Translation initiation factor IF-1 is a small protein that helps bacterial ribosomes begin protein synthesis. The target here was IF-1 from Mycoplasma, and the binder was a helical miniprotein of 77 residues.

Target sequence: MSKDSSKFSLEGKVVKMVTAENVKVELSNKKVMDCHLAKKLKKYSSYILEGDPVIVEIDPYDLSKGKIIERIKVR

Starting binder sequence: SEEEEDDSPAAVARARAAARRAIDLLKRELPDDERGRFLVDIFGTELNQEGRISARLGRSAARFIRAYIAYKKRLAQ

Predicted complex (target, then binder):
Amino acid sequence: MSKDSSKFSLEGKVVKMVTAENVKVELSNKKVMDCHLAKKLKKYSSYILEGDPVIVEIDPYDLSKGKIIERIKVR
Amino acid sequence: SEEEEDDSPAAVARARAAARRAIDLLKRELPDDERGRFLVDIFGTELNQEGRISARLGRSAARFIRAYIAYKKRLAQ
Repeated sequence: MSKDSSKFSLEGKVVKMVTAENVKVELSNKKVMDCHLAKKLKKYSSYILEGDPVIVEIDPYDLSKGKIIERIKVR
Repeated sequence: SEEEEDDSPAAVARARAAARRAIDLLKRELPDDERGRFLVDIFGTELNQEGRISARLGRSAARFIRAYIAYKKRLAQ
């Protein structure tokens, strides 16, 4: 793998934290995307609350769900 | 270095244009693709937001969109 990955990162806001595999995130266009937590964040799922700003990574080869890779530390 | 981040107005304008061209290409090549319409909407919104675009963001968006188009056309074969 090289750093020339085609993935793209978007800032969003958590609007519903159902499970680590089912997180609803509002994007800048006000639409909600289904997301899941990246592996490294799953143990912190209880600390991710509605309203938290997050970074969502999307993959052009799999757009079924976004991947939350980071919680922006503003709480 | 040659890979220094450059957010000069000219670099930002070039990157925004590249991303816009990629969005237009997506509309032409995959007009009936539901996920394609979602991408047009979110990237268009990102590009229109004042103070949110950088040259890196615009180039990254263009690369993503073109990768998506290529992928979807490959699946249709």

The site on the target combined hydrophobic strand residues, namely Phe8, Leu10, Leu27 and Ile58, with loops bearing Ser5 to Lys7, Ser28 and Asn29, and Asp59, Pro60, Tyr61 and Leu63. The binder lay across it with its second and third helices. All structures were predicted, and every binding outcome was computed from their interfaces rather than measured. Each mutant was compared with the reference, meaning the best design up to that point, beginning with the starting binder.

## Mutant 1: F43L

Phe43, on the binder's second helix, rested against target Phe8 and was replaced by leucine. With F43L on the binder, predicted binding fell far below that of the reference. The mutant could not be placed reliably on the target, which suggested that a smaller aliphatic side chain was a poor substitute for contact between aromatic rings.

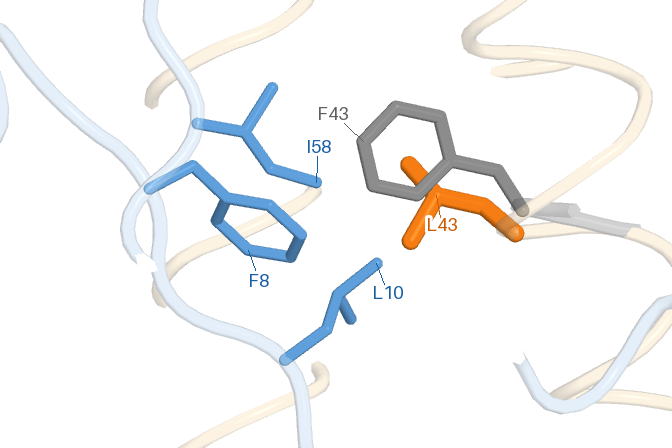
The F43L swap beside target Phe8, Leu10 and Ile58, with the old side chain in gray, the new one in orange and target residues in blue. Dashes in these pictures mark polar contacts in a single prediction; the description keeps to bonds found in a majority of the models.

## Mutant 2: F43Y

F43Y added a hydroxyl to the same binder ring facing target Phe8. Predicted binding after this swap was much weaker, and no dependable complex emerged. Burying a hydroxyl without a hydrogen-bond partner is costly, so the position may have required a side chain that was both aromatic and nonpolar.

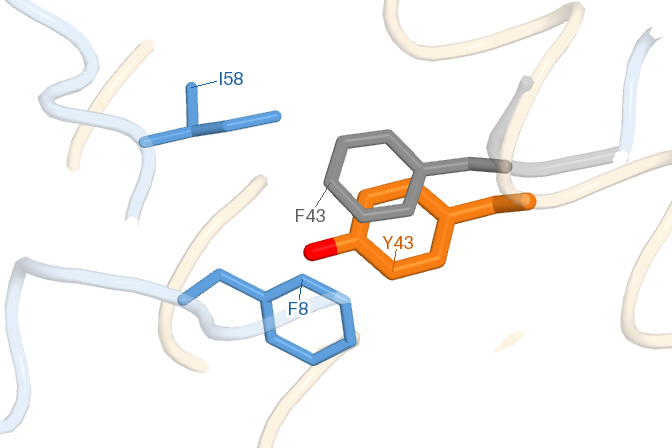
The F43Y swap with target Phe8 and Ile58.

## Mutant 3: F38V

Earlier in the second helix, binder Phe38 lay against target Leu27 and was changed to valine. The direction of predicted binding under F38V was steeply downward, and the binder's position became uncertain. Valine is short and branches close to the backbone, so it may have both lost reach and made the helix less stable.

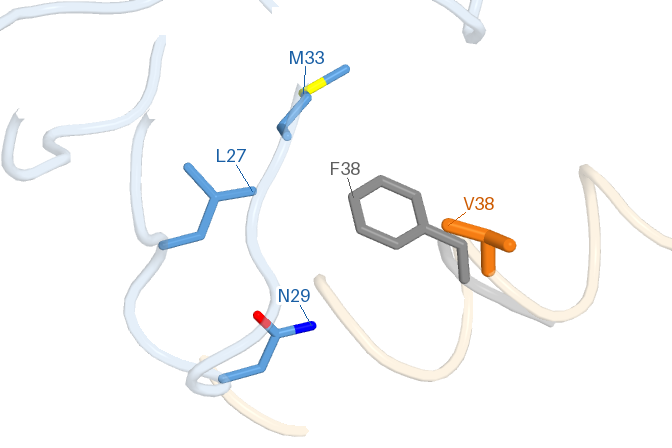
The F38V swap with target Leu27, Asn29 and Met33.

## Mutant 4: I42V and A67S

I42V shortened a binder side chain that touched target Leu10, Leu27 and Asn29, while A67S added a hydroxyl where the third helix met target Pro60. The model returned severely impaired binding for the pair. It gave no trustworthy arrangement of the chains. A cavity beside the target leucines or a polar group against the proline could have been responsible, but neither swap was tested alone.

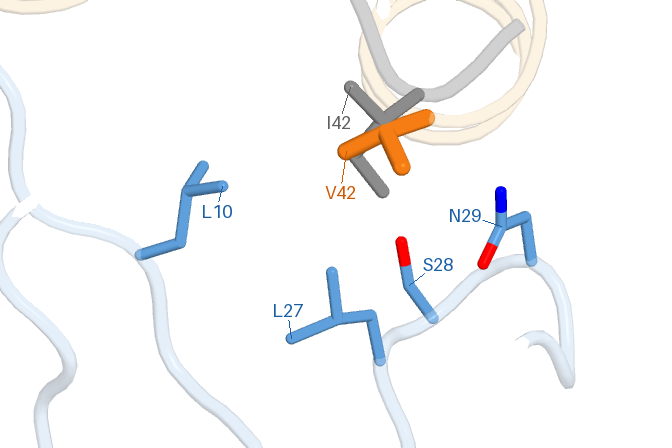
The I42V swap with target Leu10, Leu27, Ser28 and Asn29.

## Mutant 5: T45D

Binder Thr45, which sat against the target loop at Ser28 and Asn29, became aspartate. Computed affinity following T45D turned out lower. Asp45 formed a hydrogen bond to target Ser28 and stayed in contact with Asn29, so the contacts alone did not explain the decline. One possibility was that stripping water from a charged group cost more than the new bond repaid.

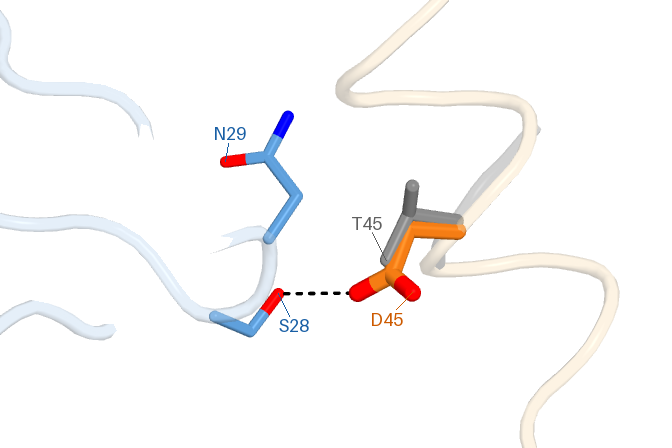
The T45D swap with target Ser28 and Asn29.

## Mutant 6: E46S and R63Y

Binder Glu46, changed here to serine, had leaned on target Leu10 and hydrogen-bonded to target Ser28. Binder Arg63, changed to tyrosine, had only grazed target Ser5 and Ser6 from the third helix. When this mutant was assessed, its predicted binding was far weaker than that of the reference. Its contacts could not be assigned with confidence. Loss of the glutamate's reach was a plausible cause, although the bulky tyrosine could also have contributed.

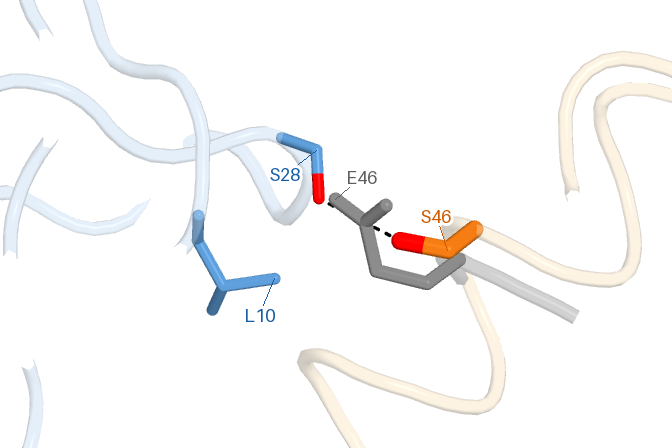
The E46S swap with target Leu10 and Ser28.

## Mutant 7: F64V and Y68V

Valine replaced two aromatic residues on the binder's third helix. Phe64 had nestled among target Lys7, Phe8, Ile58, Asp59 and Pro60, and Tyr68 had covered target Pro60 and Leu63. With F64V and Y68V on the binder, predicted binding was sharply down against the reference. No convincing bound structure remained, probably because the swaps together removed much of the surface that enclosed the target proline.

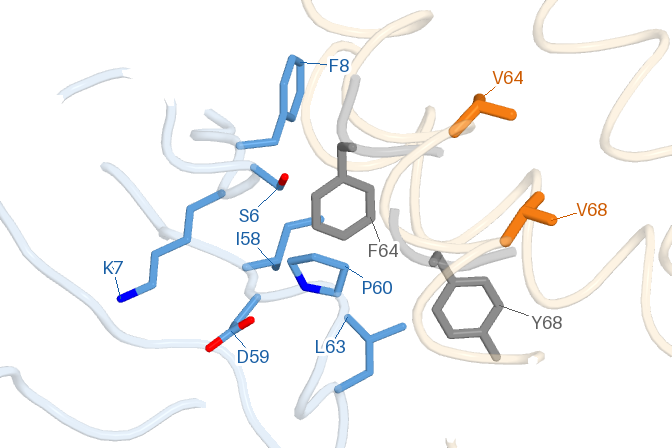
The F64V and Y68V swaps, laid onto the earlier design's pose, with target residues including Phe8, Ile58, Pro60 and Leu63.

## Mutant 8: S60Y

Ser60, a small third-helix residue of the binder that touched target Phe8, was enlarged to tyrosine. Predicted binding after S60Y was about the same, and the swap was not kept.

Tyr60 lay along target Ser6, Lys7 and Phe8 and hydrogen-bonded to the Ser6 backbone, while the binder shifted on the site. Binder Arg35 gained a hydrogen bond to the backbone of target Pro60, and binder Phe38 and Phe64 reached target Leu63 and Tyr61, respectively. In exchange, binder Leu39 parted from target Leu63, binder Ala61 from target Phe8, and binder Phe64 from target Lys7. The gains and losses appeared to cancel.

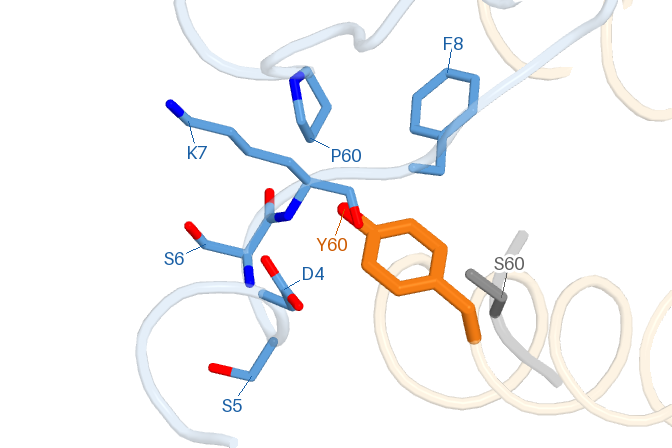
The S60Y swap with target Asp4 to Phe8 and Pro60.

## Mutant 9: F43L and T45N

This mutant paired F43L, opposite target Phe8, with T45N, at the threonine that touched target Ser28 and Asn29. Taken together, the swaps sent modelled binding strongly downward. The interface could not be defined reliably. Since F43L had caused a large loss by itself, the result said little about asparagine at binder position 45.

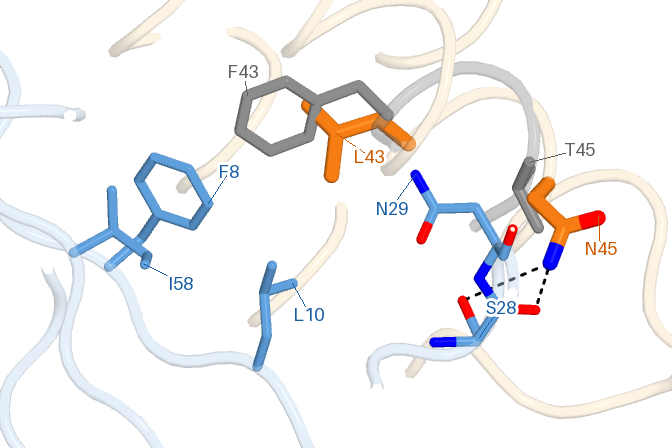
The T45N and F43L swaps with target Phe8, Leu10, Ser28, Asn29 and Ile58.

## Mutant 10: Y71F

Late in the third helix, binder Tyr71 rested against target Tyr61, and Y71F removed its hydroxyl. The model indicated improved binding to the target, and this mutant became the reference. Phe71 kept the same partner, so no new contact accounted for the gain. The ring was probably the useful part, while the hydroxyl may have cost some solvation without a compensating bond.

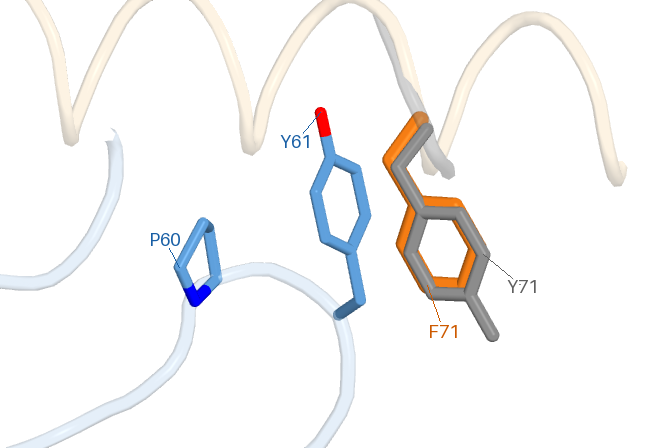
The Y71F swap with target Pro60 and Tyr61.

## Mutant 11: S60N and F64W

S60N lengthened the binder serine beside target Phe8, and F64W enlarged the ring held between target Lys7 and Phe8 and the stretch from Ile58 to Pro60. Expected affinity following these swaps turned out far lower. No credible docking was obtained. Tryptophan may have been too large for the space, but its effect could not be separated from that of the asparagine.

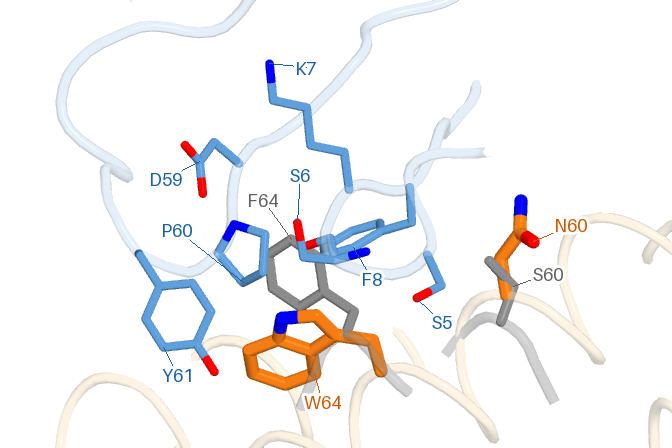
The F64W and S60N swaps with target Ser5 to Phe8 and Asp59 to Tyr61.

## Mutant 12: F64H

Binder Phe64, whose target neighbours included Phe8, Ile58 and Pro60, was next changed to histidine alone. For the F64H mutant, computed binding was much weaker than that of the reference. The prediction did not settle on a reliable complex. Histidine is aromatic but smaller and more polar than phenylalanine, so a flat ring was apparently not enough among these hydrophobic partners.

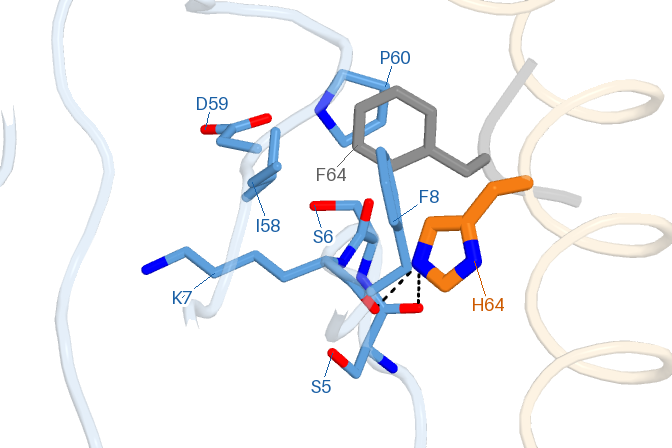
The F64H swap with target Ser5 to Phe8 and Ile58 to Pro60.

## Mutant 13: R20K and R52K

Lysine replaced binder Arg20, in the first helix, and binder Arg52, in a loop. Neither had touched the target consistently. With R20K and R52K on the binder, predicted binding was essentially flat, and the reference was retained. The lysines likewise made no lasting contact, and keeping the positive charge at unengaged positions probably changed little.

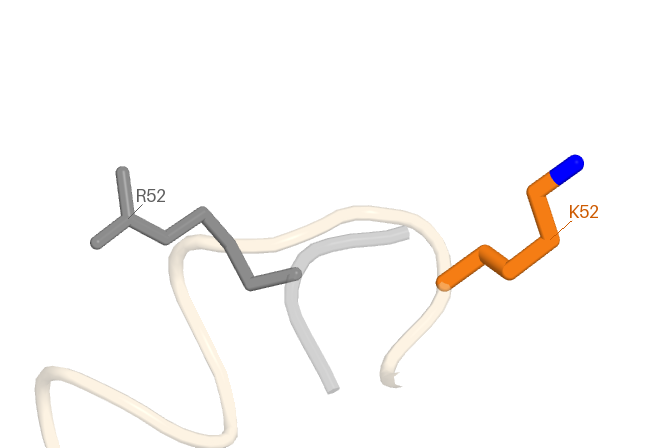
The R52K swap, with the old binder laid onto the new pose and no target residue near enough to be drawn.

## Mutant 14: F64D

F64D put aspartate in place of the binder ring that spanned target Lys7, Phe8 and Ile58 to Pro60. Modelled binding after the swap was far weaker, and the bound geometry was unresolved. A short, charged side chain would be expected to leave the hydrophobic surface uncovered, and it might also have repelled target Asp59.

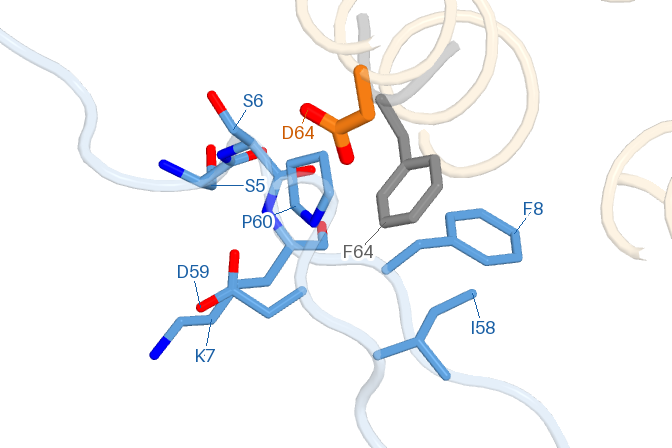
The F64D swap, laid onto the earlier design's pose, with target Ser5 to Phe8 and Ile58 to Pro60.

## Mutant 15: R52K and F64D

R52K, at the binder loop position with no steady partner, was combined with F64D, at the ring lying against target Phe8, Pro60 and their neighbours. The direction of predicted binding was sharply downward, with no secure placement of the binder. The aspartate was the likely cause, since it had produced a large loss alone, whereas R52K had been tolerated alongside R20K.

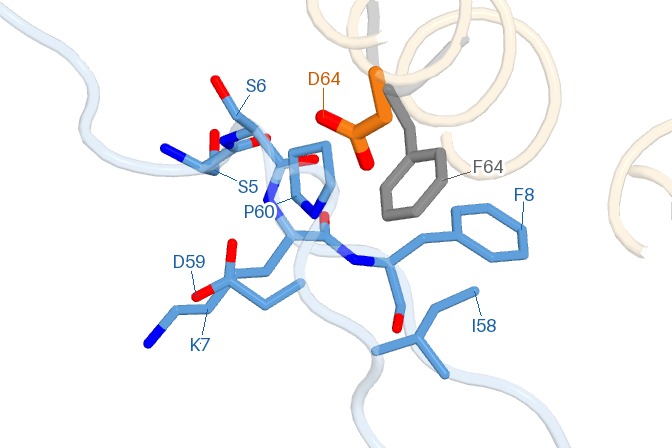
The F64D swap of this double mutant, laid onto the earlier design's pose, with target residues including Phe8, Ile58, Asp59 and Pro60.

## Mutant 16: F71L

Binder Phe71, the partner of target Tyr61, was changed to leucine. The model reported impaired binding for F71L, so phenylalanine stayed. Leu71 still touched the target tyrosine, but an aliphatic side chain probably matched that ring less well than a broad aromatic one.

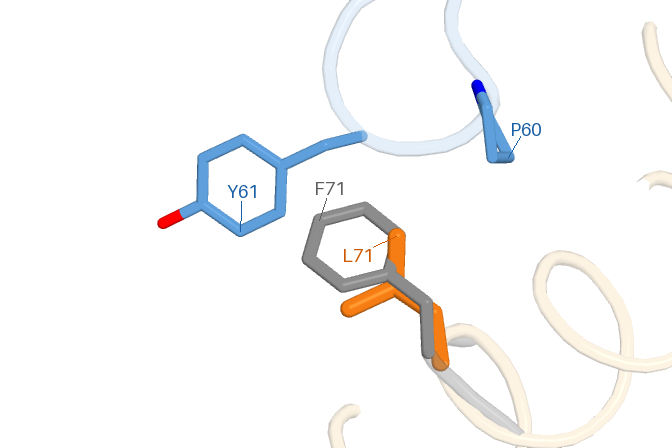
The F71L swap with target Pro60 and Tyr61.

## Mutant 17: L57Q

Leu57, early in the binder's third helix, pressed against target Phe8 and was replaced by glutamine. Predicted affinity following L57Q turned out higher, and the swap joined Y71F in the reference. Gln57 only brushed target Phe8, so the contacts did not explain the improvement. The position may have been exposed enough to suit a polar residue that is also comfortable in a helix.

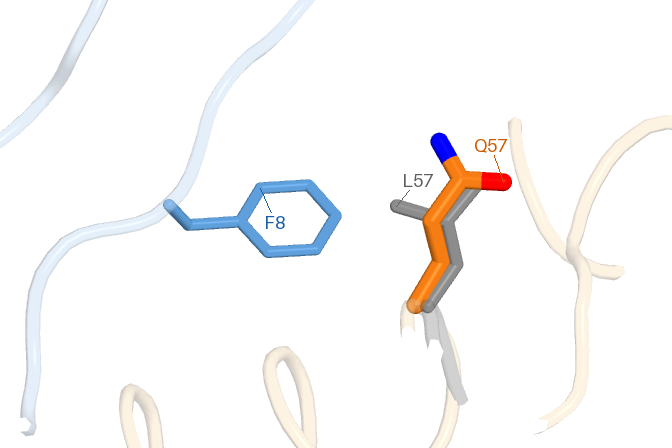
The L57Q swap with target Phe8.

## Mutant 18: F43Y and F64G

F43Y added a hydroxyl opposite target Phe8, and F64G removed the binder side chain that met target Lys7, Phe8 and Ile58 to Pro60. On assessment, this mutant's predicted binding was far weaker than that of the reference. No interface could be described with confidence. F43Y had already been damaging alone, and glycine probably added an empty space and a less stable helix.

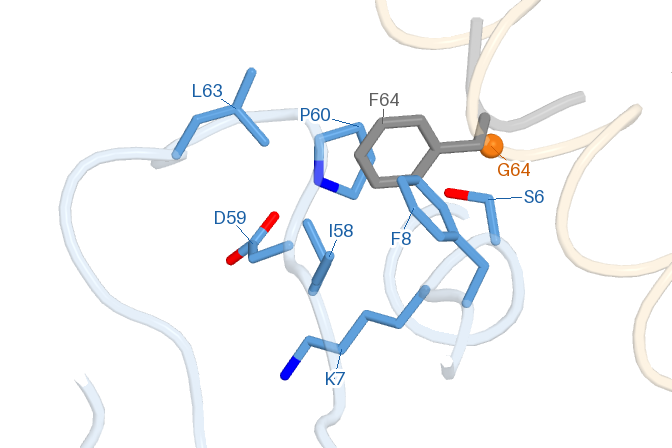
The F64G swap with target Ser6 to Phe8, Ile58 to Pro60 and Leu63.

## Mutant 19: I42L and T45S

On the binder's second helix, I42L moved the branch point of the side chain touching target Leu10, Leu27 and Asn29, and T45S removed a methyl group beside target Ser28 and Asn29. With both swaps on the binder, predicted binding was up against the reference, and both were kept.

Leu42 retained the isoleucine's partners. Ser45 stayed against the target loop and formed hydrogen bonds to both the side chain and the backbone of Ser28. Nearby, binder Phe38 moved its contact from target Leu27 to target Lys31. The added bonds may have helped, as may the replacement of β-branched residues in a helix, but neither swap could be credited separately.

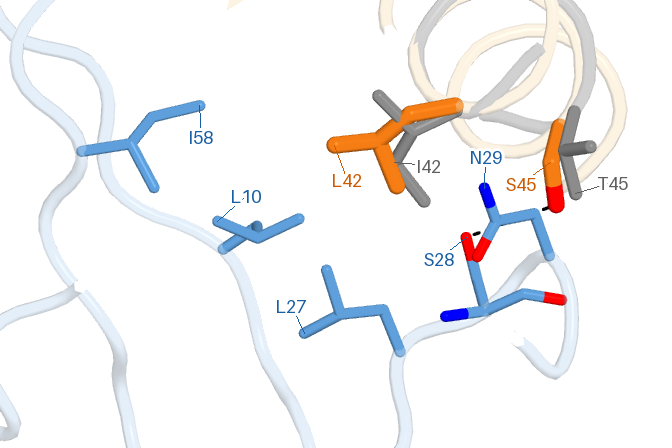
The I42L and T45S swaps with target Leu10, Leu27, Ser28, Asn29 and Ile58.

## The final design and the preferences of the site

Mutant 19 was the best design of the series. It carried I42L, T45S, L57Q and Y71F, had a confidently modelled interface, and ranked far above the starting binder in predicted binding.

Final binder sequence: SEEEEDDSPAAVARARAAARRAIDLLKRELPDDERGRFLVDLFGSELNQEGRISARQGRSAARFIRAYIAFKKRLAQ

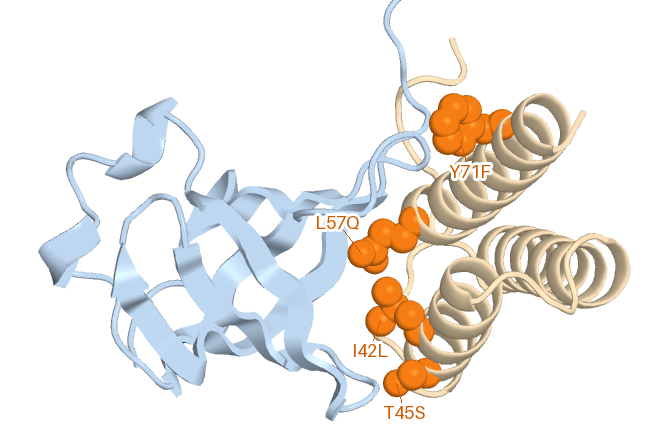
The whole final complex, with the target in pale blue, the binder in pale orange and the side chains that differ from the start as orange spheres.

The predictions favored an aromatic, largely nonpolar centre. Binder Phe43 and Phe64 both met target Phe8, with Phe64 extending to target Ile58 and Pro60. Binder Ala61, Ala67 and Tyr68 filled in around target Phe8 and Pro60, and binder Arg35, Leu39 and Tyr68 covered target Leu63. Phenylalanine was preferred to valine at binder position 38, and to both tyrosine and leucine at position 71, opposite target Tyr61.

Toward the target's Ser28 loop, the predictions favored the pairing of binder Leu42, against target Leu10 and Leu27, with a small, neutral hydrogen-bonding residue, Ser45. In the final model, binder Glu46 also bonded to target Ser28, and binder Asp41 made a hydrogen bond to target Asn29 and a salt bridge with target Lys31. Binder Arg52 formed a salt bridge with target Glu11, and binder Ser60 bonded to the backbone of target Lys7, although the separate value of these polar links was not established. Glutamine was preferred to leucine at binder position 57, so not every hydrophobic contact was worth keeping.

The predictions argued against shrinking or hydroxylating binder Phe43, shortening Phe38, replacing Phe64 with a polar or charged residue, and placing aspartate at position 45. Every mutant that altered Phe43 or Phe64 fared far worse in the models, which made these rings the clearest features to preserve in a binder for this site.